# Fitting an antibody to a Vibrionaceae metal-binding protein

The target is a metal-binding protein from Vibrionaceae, or possibly one domain of it. The site spans glutamate-rich helices, neighboring loops and a short strand.

Target sequence: MSASIHVHEILNHLKQQPMSEQALAHWVESQWGTEACFHTCSRQALSFSEVLTFLRRRKKIIEEMGTLSVNEARVCNH

Starting antibody Fv: VH: EVQLVESGGGLVQPGGSLRLSCAASGYTFTNGITHWVRQAPGKGLEWVGYNRALVNDQNYNEKFKGRFTISSDKSKNTAYLQMNSLRAEDTAVYYCSRPKSILGAYYWGQGTLVTVSS VL: DIQMTQSPSSLSASVGDRVTITCRASQAIDKYLAWYQQKPGKAPKLLIYSASRLDTGVPSRFSGSGSGTDFTLTISSLQPEDFATYYCQEASFSSLTFGQGTKVEIK

Structure prediction before any mutation:
């Protein structure tokens, strides 16, 4: 099992199923546990909250009525 | 039931060293992240640092300036706090803490008392 | 680099009172804030995480609110077992930064 998860895993899951942050957190925990650690192409060792902050800052995800979804115009492929 | 148990505290002279342990039971850790937090008598909670054993990711409160090192042994579900060059102001109860939820909930141990005194 | 400032540093209240404690972060932390209760000689006990979510087994008289920089813990009707020190703690980064604490004492 990988020690670090690429943030694309988060984006791919939200692309298939928009959901609340809490639901996303539960899914992440079911896949990789409560100690999950993330990376991007340019950043390493991100926590879940840091990943969401990164994705929001880059406008790769949006939140409407408590539901997170992917901003398809700004998603990095692969 | 998840439990964290600290041990290794005690009386030590200034300039001495101690290694504290944080043994975990009731779940399997994947990345081995452990935080250490201390509380001096009558004072508030003060973060010491964290280390993730399986990724090169660690950070420490600048106040301690390399005197303290956090490590872990995944095979024993145990984390350690190595404290060197101890001073009287390092007298505190030391707690370990590990993630309970990726949303920011944590498990805590009961603490272990370190007393630095001549 | 985040500072967490609690207000007040202490307060006196009677059983049955509504108690409000505030916490301000020096920079925005979204909703990634926790509240802890601590009694003398005991480890901190988590009450609330993600600003408003109660930990398992925490009584419903505790509630939390806020986002960004300003957060509030409310105890709707103070009980004898609630006299303790309360800490806020940011969880937006991998570090654990605590407020200085608020001591709630019996009037």
């Amino acid at each position: 099992m990988s020690a670090s998860i690429h943030v694309h895993e988060i984006l791919n899951h939200l692309k298939q199923q928009p959901m609340s942050e809490q639901a996303l957190a539960h899914w992440v925990e079911s896949q990789w546990g409560t100690e999950a650690c993330f990376h991007t192409c340019s950043r390493q060792a991100l926590s879940f909250s840091e990943v969401l902050t990164f994705l929001r800052r880059r406008k790769k995800i949006i939140e409407e009525m408590g539901t997170l979804s992917v901003n398809e115009a700004r998603v990095c492929n692969h | 039931e998840v439990q964290l148990v600290e041990s290794g505290g005690g009386l030590v002279q200034p300039g001495g060293s101690l290694r504290l342990s944080c043994a975990a039971s009731g779940y399997t850790f994947t990345n081995g992240i452990t935080h250490w937090v201390r509380q001096a008598p009558g004072k508030g909670l003060e973060w010491v640092g964290y280390n993730r054993a399986l990724v090169n990711d660690q950070n420490y409160n600048e106040k301690f300036k390399g005197r303290f090192t956090i490590s872990s042994d995944k095979s024993k579900n145990t984390a350690y706090l190595q404290m060197n060059s101890l001073r009287a102001e390092d007298t505190a109860v030391y707690y370990c803490s590990r993630p309970k939820s990726i949303l920011g909930a944590y498990y805590w141990g009961q603490g272990t008392l370190v007393t630095v005194s001549s | 680099d985040i500072q967490m400032t609690q207000s007040p540093s202490s307060l006196s209240a009677s059983v049955g009172d509504r108690v409000t404690i505030t916490c301000r972060a020096s920079q925005a932390i979204d909703k990634y804030l926790a509240w802890y209760q601590q009694k003398p000689g005991k480890a901190p006990k988590l009450l609330i995480y993600s600003a408003s979510r109660l930990d398992t087994g925490v009584p419903s008289r505790f509630s939390g609110s806020g986002s960004g920089t300003d957060f509030t813990l409310t105890i709707s009707s103070l009980q004898p077992e609630d006299f303790a020190t309360y800490y806020c703690q940011e969880a937006s980064f991998s570090s654990l930064t605590f407020g200085q604490g608020t001591k709630v004492e019996i009037k």

Nothing here is measured in an experiment: structures and binding effects alike are computational predictions.

H: and L: mark the antibody's heavy and light chains, and residues without a prefix belong to the target. Numbering runs sequentially along each chain. Each design is compared with the parent sequence, meaning the best one so far.

## CDR-H2 and the light-chain loops

Is H:R52P with L:D30S an improvement or a regression? Prediction: a large regression.

In the parent sequence, H:Arg52 hydrogen-bonds to the Glu35 backbone and rests against Cys37, while L:Asp30 forms a salt bridge with Arg56. The new design cannot be placed reliably on the target. Proline may distort the loop as well as remove arginine's contacts, but the two replacements are not tested apart.

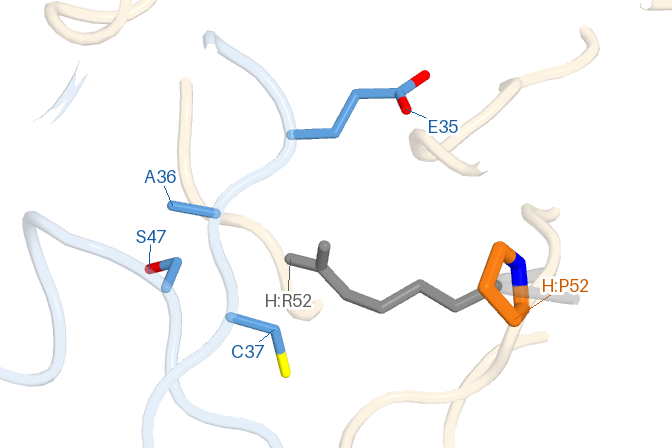
H:R52P overlaid on the parent's pose near Glu35 and Cys37, with the old side chain gray, the new one orange and target residues blue. Dashes in these pictures mark polar contacts in a single prediction; only those that persist from model to model count as bonds in the text.

Does H:L54Y enhance binding? Prediction: no, binding is diminished.

H:Leu54 grazes Ala3, and tyrosine only grazes Ser2. Meanwhile, H:Thr30 loses its backbone hydrogen bond to Glu35 and H:Val55 comes away from Ala3. The larger ring seems to unsettle its neighbors for little return.

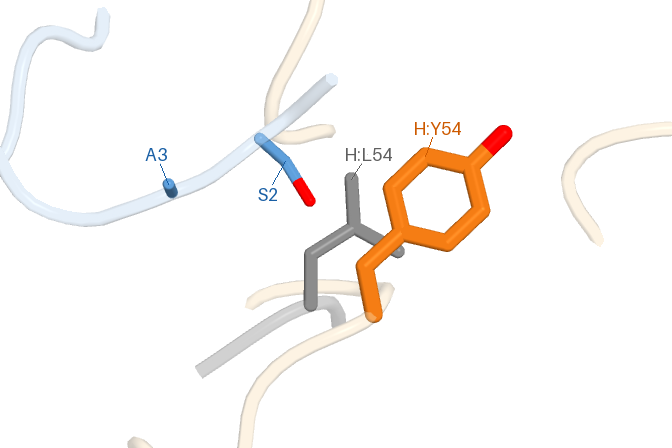
H:L54Y beside Ser2 and Ala3.

What does L:Y32K do to binding? Prediction: it impairs binding.

L:Tyr32 hydrogen-bonds to Glu21 and Arg56 and lies against Glu21 and Ser49. With lysine, no dependable binding arrangement emerges. A hydroxyl can partner both an acid and a base, whereas lysine may repel Arg56 and offers no flat packing surface.

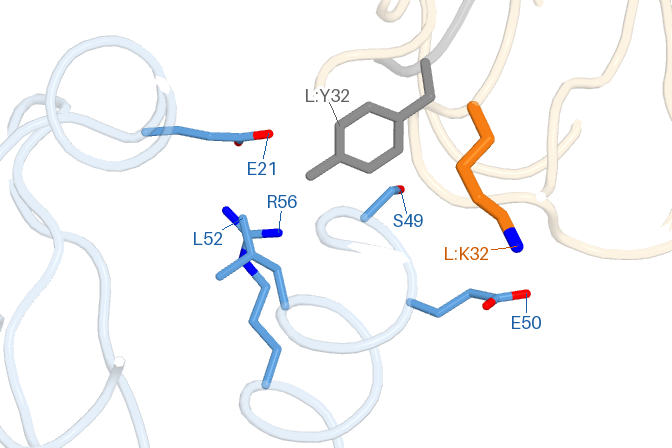
L:Y32K near Glu21, Ser49 and Arg56.

Is L:Y32F with L:S92Y beneficial? Prediction: no, it is highly detrimental.

Phenylalanine keeps the ring of L:Tyr32 but drops its hydroxyl, and tyrosine adds bulk where L:Ser92 brushes Ser49 and Glu50. Again the antibody's placement is uncertain. Both designs lacking the hydroxyl suffer, which suggests it matters, although L:S92Y may share the blame here.

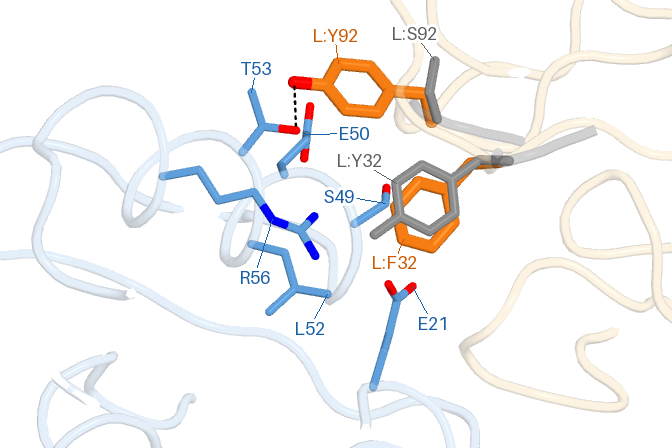
L:Y32F and L:S92Y with Glu21, Ser49, Glu50 and Arg56.

Does H:D57N give a stronger binder, a weaker one or no change? Prediction: a stronger binder.

Aspartate and asparagine both sit against Ala45, so the contacts do not explain the gain. Shedding a negative charge while keeping the shape may suit this acidic site. H:D57N joins the parent sequence.

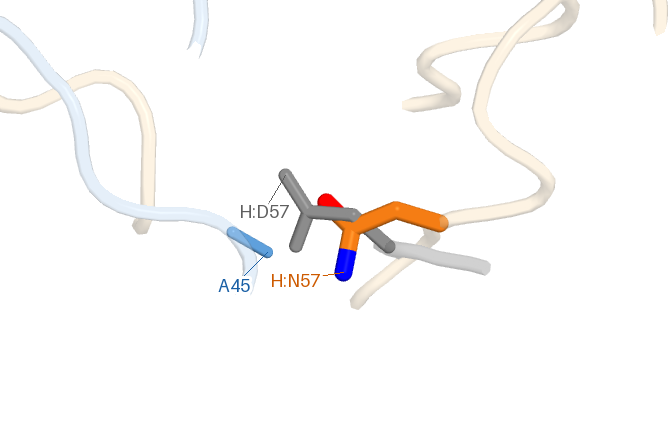
H:D57N next to Ala45.

## CDR-H3 and CDR-L3

Is binding preserved, improved or reduced by H:I102V? Prediction: improved.

H:Ile102 nestles among Ala25, Val28, Glu29, Thr34 and Phe48, with a backbone hydrogen bond to Glu29. Valine keeps all of this except the Val28 contact. One carbon smaller but still branched and nonpolar, it may fit more comfortably. This replacement is carried forward.

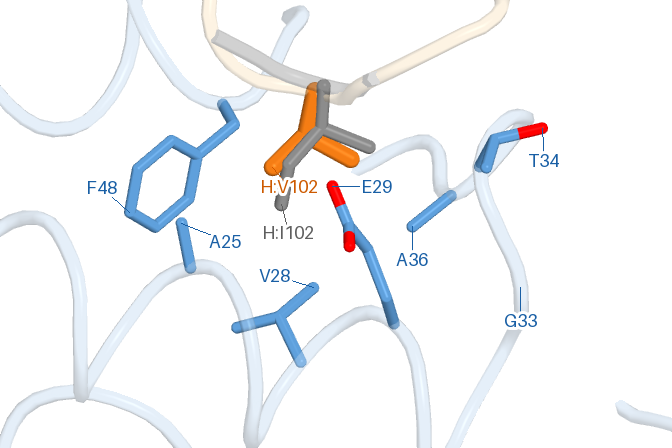
H:I102V among Ala25, Val28, Glu29, Thr34 and Phe48.

Is L:S92L an improvement or a regression on this parent sequence? Prediction: a large regression.

L:Ser92 now makes a backbone hydrogen bond to Ser49, whereas leucine finds no lasting contact. The antibody shifts, and H:Thr30 and H:Asn31 lose their hydrogen bonds with Glu35. The cost probably reflects that wider movement, since leucine has the same backbone groups to offer.

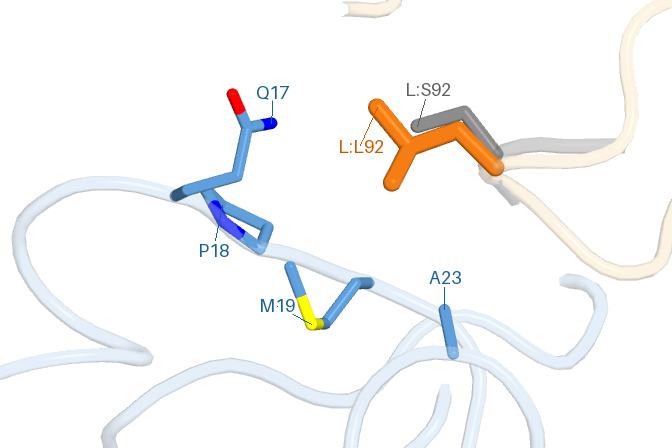
L:S92L near Gln17, Pro18 and Met19, with the parent overlaid on this design's pose.

Is binding enhanced by H:S101K? Prediction: no, it is sharply diminished.

H:Ser101 hydrogen-bonds to Glu29. Lysine might seem a natural partner for that acid, but the antibody adopts a different pose, with the H:Lys101 backbone bonding to Trp27. The original arrangement may have room only for a short side chain.

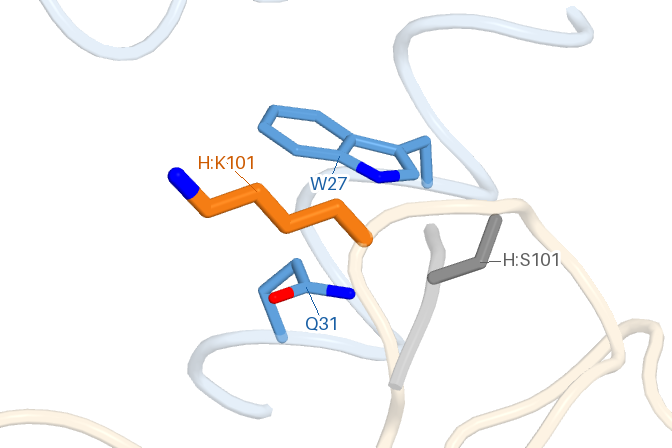
H:S101K near Trp27 and Gln31, with the parent overlaid on this design's pose.

What do L:A91S and L:F93L together do to binding? Prediction: they leave it about the same.

The backbone hydrogen bond from L:Ala91 to Ser49 survives with serine, and leucine skims Glu50 just as L:Phe93 does. Neither contact appears to depend much on the side chain. The pair is not kept.

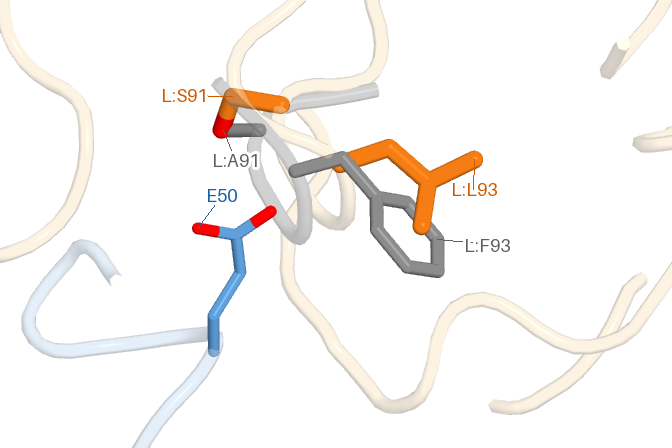
L:A91S and L:F93L near Glu50.

Can H:K100L be regarded as beneficial? Prediction: no, it is detrimental.

Both side chains make only glancing contact with Thr34, and H:Asn31 even gains packing against Glu35, so the contacts leave the decline unexplained. Losing a positive charge near an acidic surface is one possible cause.

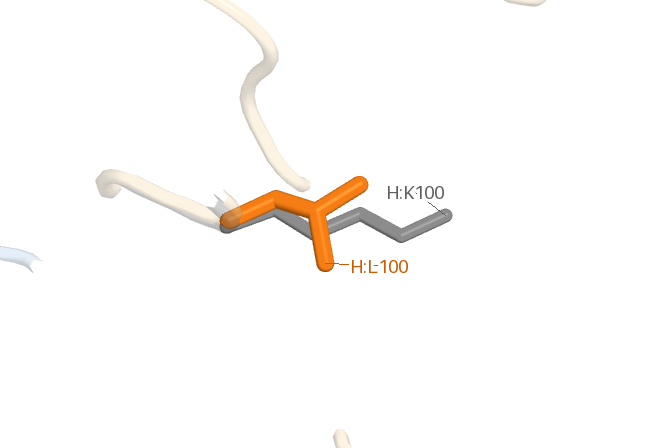
H:K100L, with no target residue close enough to be drawn.

Is the H:V102T design stronger, weaker or unchanged? Prediction: a much weaker binder.

Threonine has nearly valine's shape but swaps a methyl for a hydroxyl, and the design finds no convincing position on the target. The spot valine fills beside Ala25 and Phe48 probably penalizes burying a polar group.

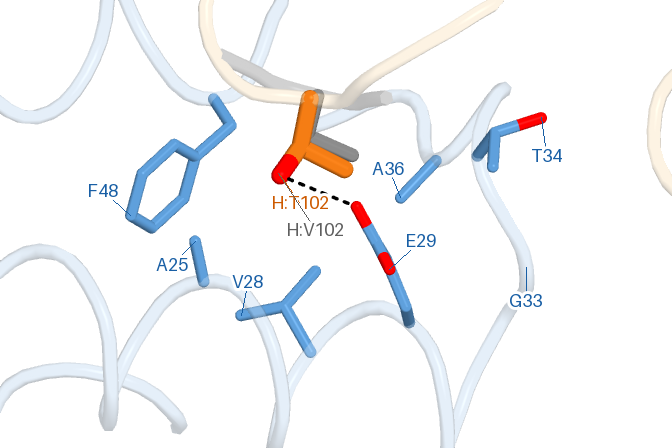
H:V102T among Ala25, Glu29, Thr34 and Phe48.

## CDR-H1 and CDR-H3

Is binding preserved, improved or reduced after H:I33F? Prediction: preserved.

The backbone hydrogen bond to Glu35 stays, while side-chain packing moves from Glu35 to Cys37. Elsewhere, new contacts with Met1 and Ala3 may offset lost ones with Ala45, Thr34 and Glu29, including the H:Ser101 hydrogen bond. The parent sequence stays as it is.

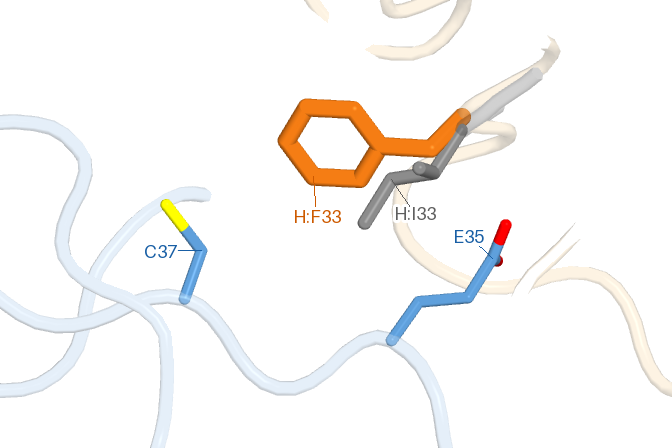
H:I33F beside Glu35 and Cys37.

Is H:N31T with H:S101R a step forward or back? Prediction: a large step back.

H:Asn31 normally bonds with Ala3 and Glu35, and H:Ser101 with Glu29. This design sits differently: H:Thr31 hydrogen-bonds to Trp32, while H:Arg101 engages Trp27 and forms a salt bridge with Glu9. The resemblance to H:S101K points toward the long, basic side chain, though H:N31T may contribute.

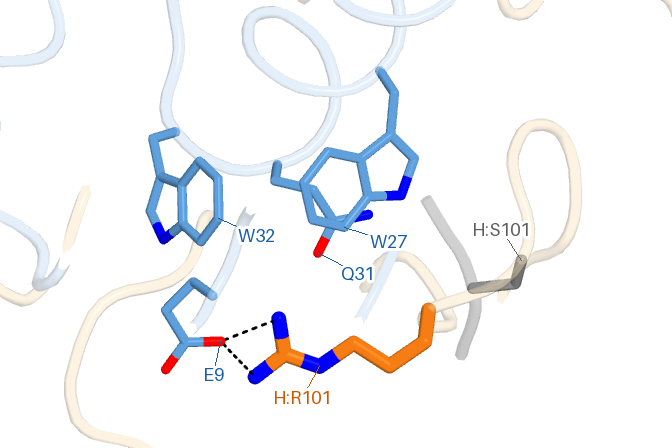
H:S101R near Glu9, Trp27 and Trp32, with the parent overlaid on this design's pose.

Does H:S101P enhance binding? Prediction: no, binding is greatly diminished.

Proline cannot donate serine's hydrogen bond to Glu29, and no reliable pose emerges. Since the H:I33F design copes without that bond, proline's constraint on the backbone is probably part of the problem.

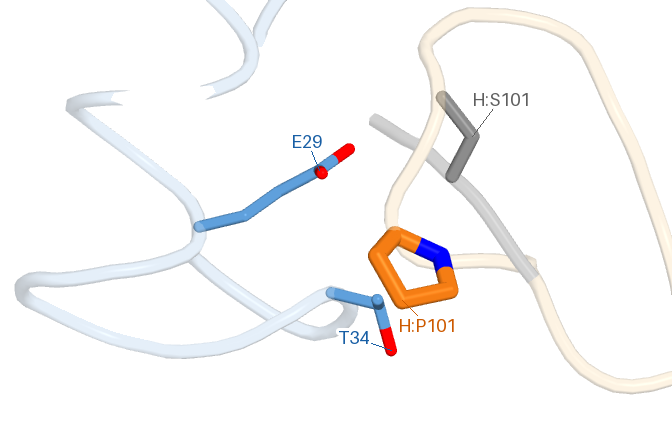
H:S101P overlaid on the parent's pose beside Glu29 and Thr34.

## CDR-H1 and the light-chain loops

What does H:T34S with L:D30G do to binding? Prediction: it enhances binding.

Neither H:Thr34 nor the serine replacing it touches the target consistently, and glycine gives up the L:Asp30 salt bridge to Arg56. L:Lys31 loses its salt bridge to Glu21 but also escapes the like charge of Arg56. H:Leu103 leaves Glu21, and H:Asn31 gains packing against Cys37. Reduced repulsion may help, but neither replacement can be credited alone. Both enter the parent sequence.

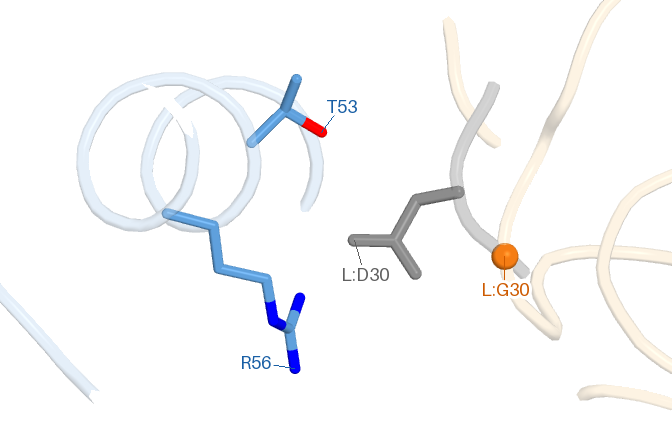
L:D30G near Thr53 and Arg56.

Is H:Y27I with H:I33Y beneficial? Prediction: no, it makes little difference.

H:Tyr27 hydrogen-bonds to Glu35 and lies against it, and isoleucine does neither. H:Tyr33 retains the backbone bond and packing that H:Ile33 has with Glu35, while H:Asn31 loses contact with Cys37. The remaining network around Glu35 may absorb these losses. Neither replacement is kept.

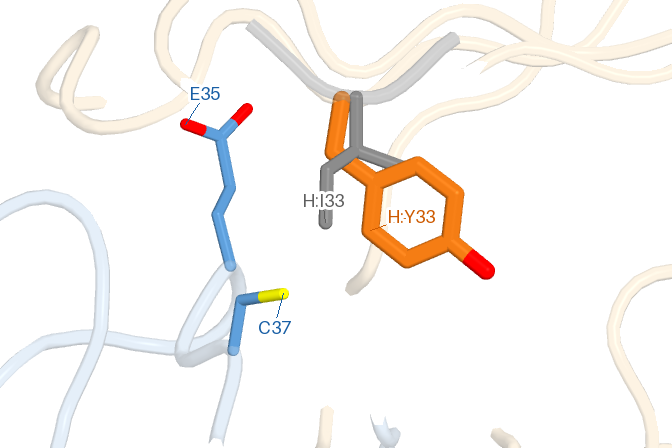
H:I33Y beside Glu35 and Cys37.

On the current parent sequence, does L:S92L make the binder stronger, weaker or no different? Prediction: essentially no change.

This time leucine keeps serine's backbone hydrogen bond to Ser49. H:Leu54 gains packing against Ala3, while H:Thr30 and H:Asn31 lose hydrogen bonds to Glu35. The earlier penalty apparently depends on the background, which now includes H:T34S and L:D30G. The replacement is not adopted.

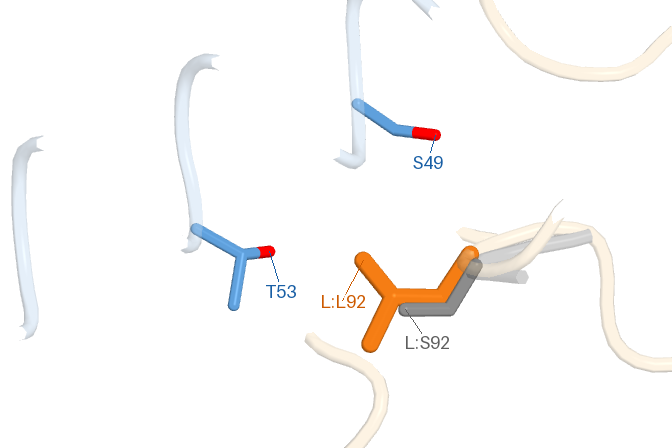
L:S92L near Ser49 and Thr53.

## The whole interface

The best design carries H:T34S, H:D57N, H:I102V and L:D30G. It is predicted to bind far better than the starting antibody, and its interface is modelled with confidence.

Final sequence: VH: EVQLVESGGGLVQPGGSLRLSCAASGYTFTNGISHWVRQAPGKGLEWVGYNRALVNNQNYNEKFKGRFTISSDKSKNTAYLQMNSLRAEDTAVYYCSRPKSVLGAYYWGQGTLVTVSS VL: DIQMTQSPSSLSASVGDRVTITCRASQAIGKYLAWYQQKPGKAPKLLIYSASRLDTGVPSRFSGSGSGTDFTLTISSLQPEDFATYYCQEASFSSLTFGQGTKVEIK

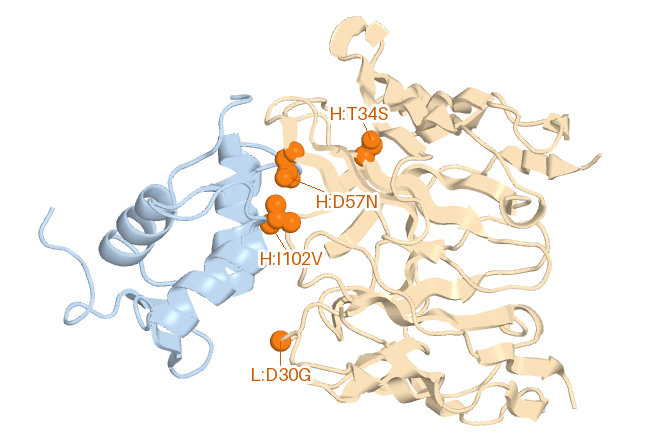
The final complex, with the target pale blue, the antibody pale orange and side chains that differ from the start as orange spheres.

The predictions favor a binder that surrounds Glu35 with backbone hydrogen bonds from H:Thr30 through H:Ile33, supported by a salt bridge from H:Arg98. Aromatic replacements for H:Ile33 are tolerated. In CDR-H3, they favor small, polar H:Ser101 facing Glu29, compact, nonpolar H:Val102 against Ala25 and Phe48, and H:Lys100 over leucine. In CDR-H2, neutral H:Asn57 is preferred to aspartate beside Ala45.

On the light chain, they favor L:Tyr32, with its ring and hydroxyl at Glu21. L:Arg53 holds Gln22, while L:Ser92 and L:Ser94 bond to Ser49 and Glu50.

The predictions argue against long basic residues or proline in place of H:Ser101, a polar group in place of H:Val102, a bulky ring in place of H:Leu54, and giving up L:Tyr32. Despite the site's many glutamates, they reward a close fit more than added positive charge.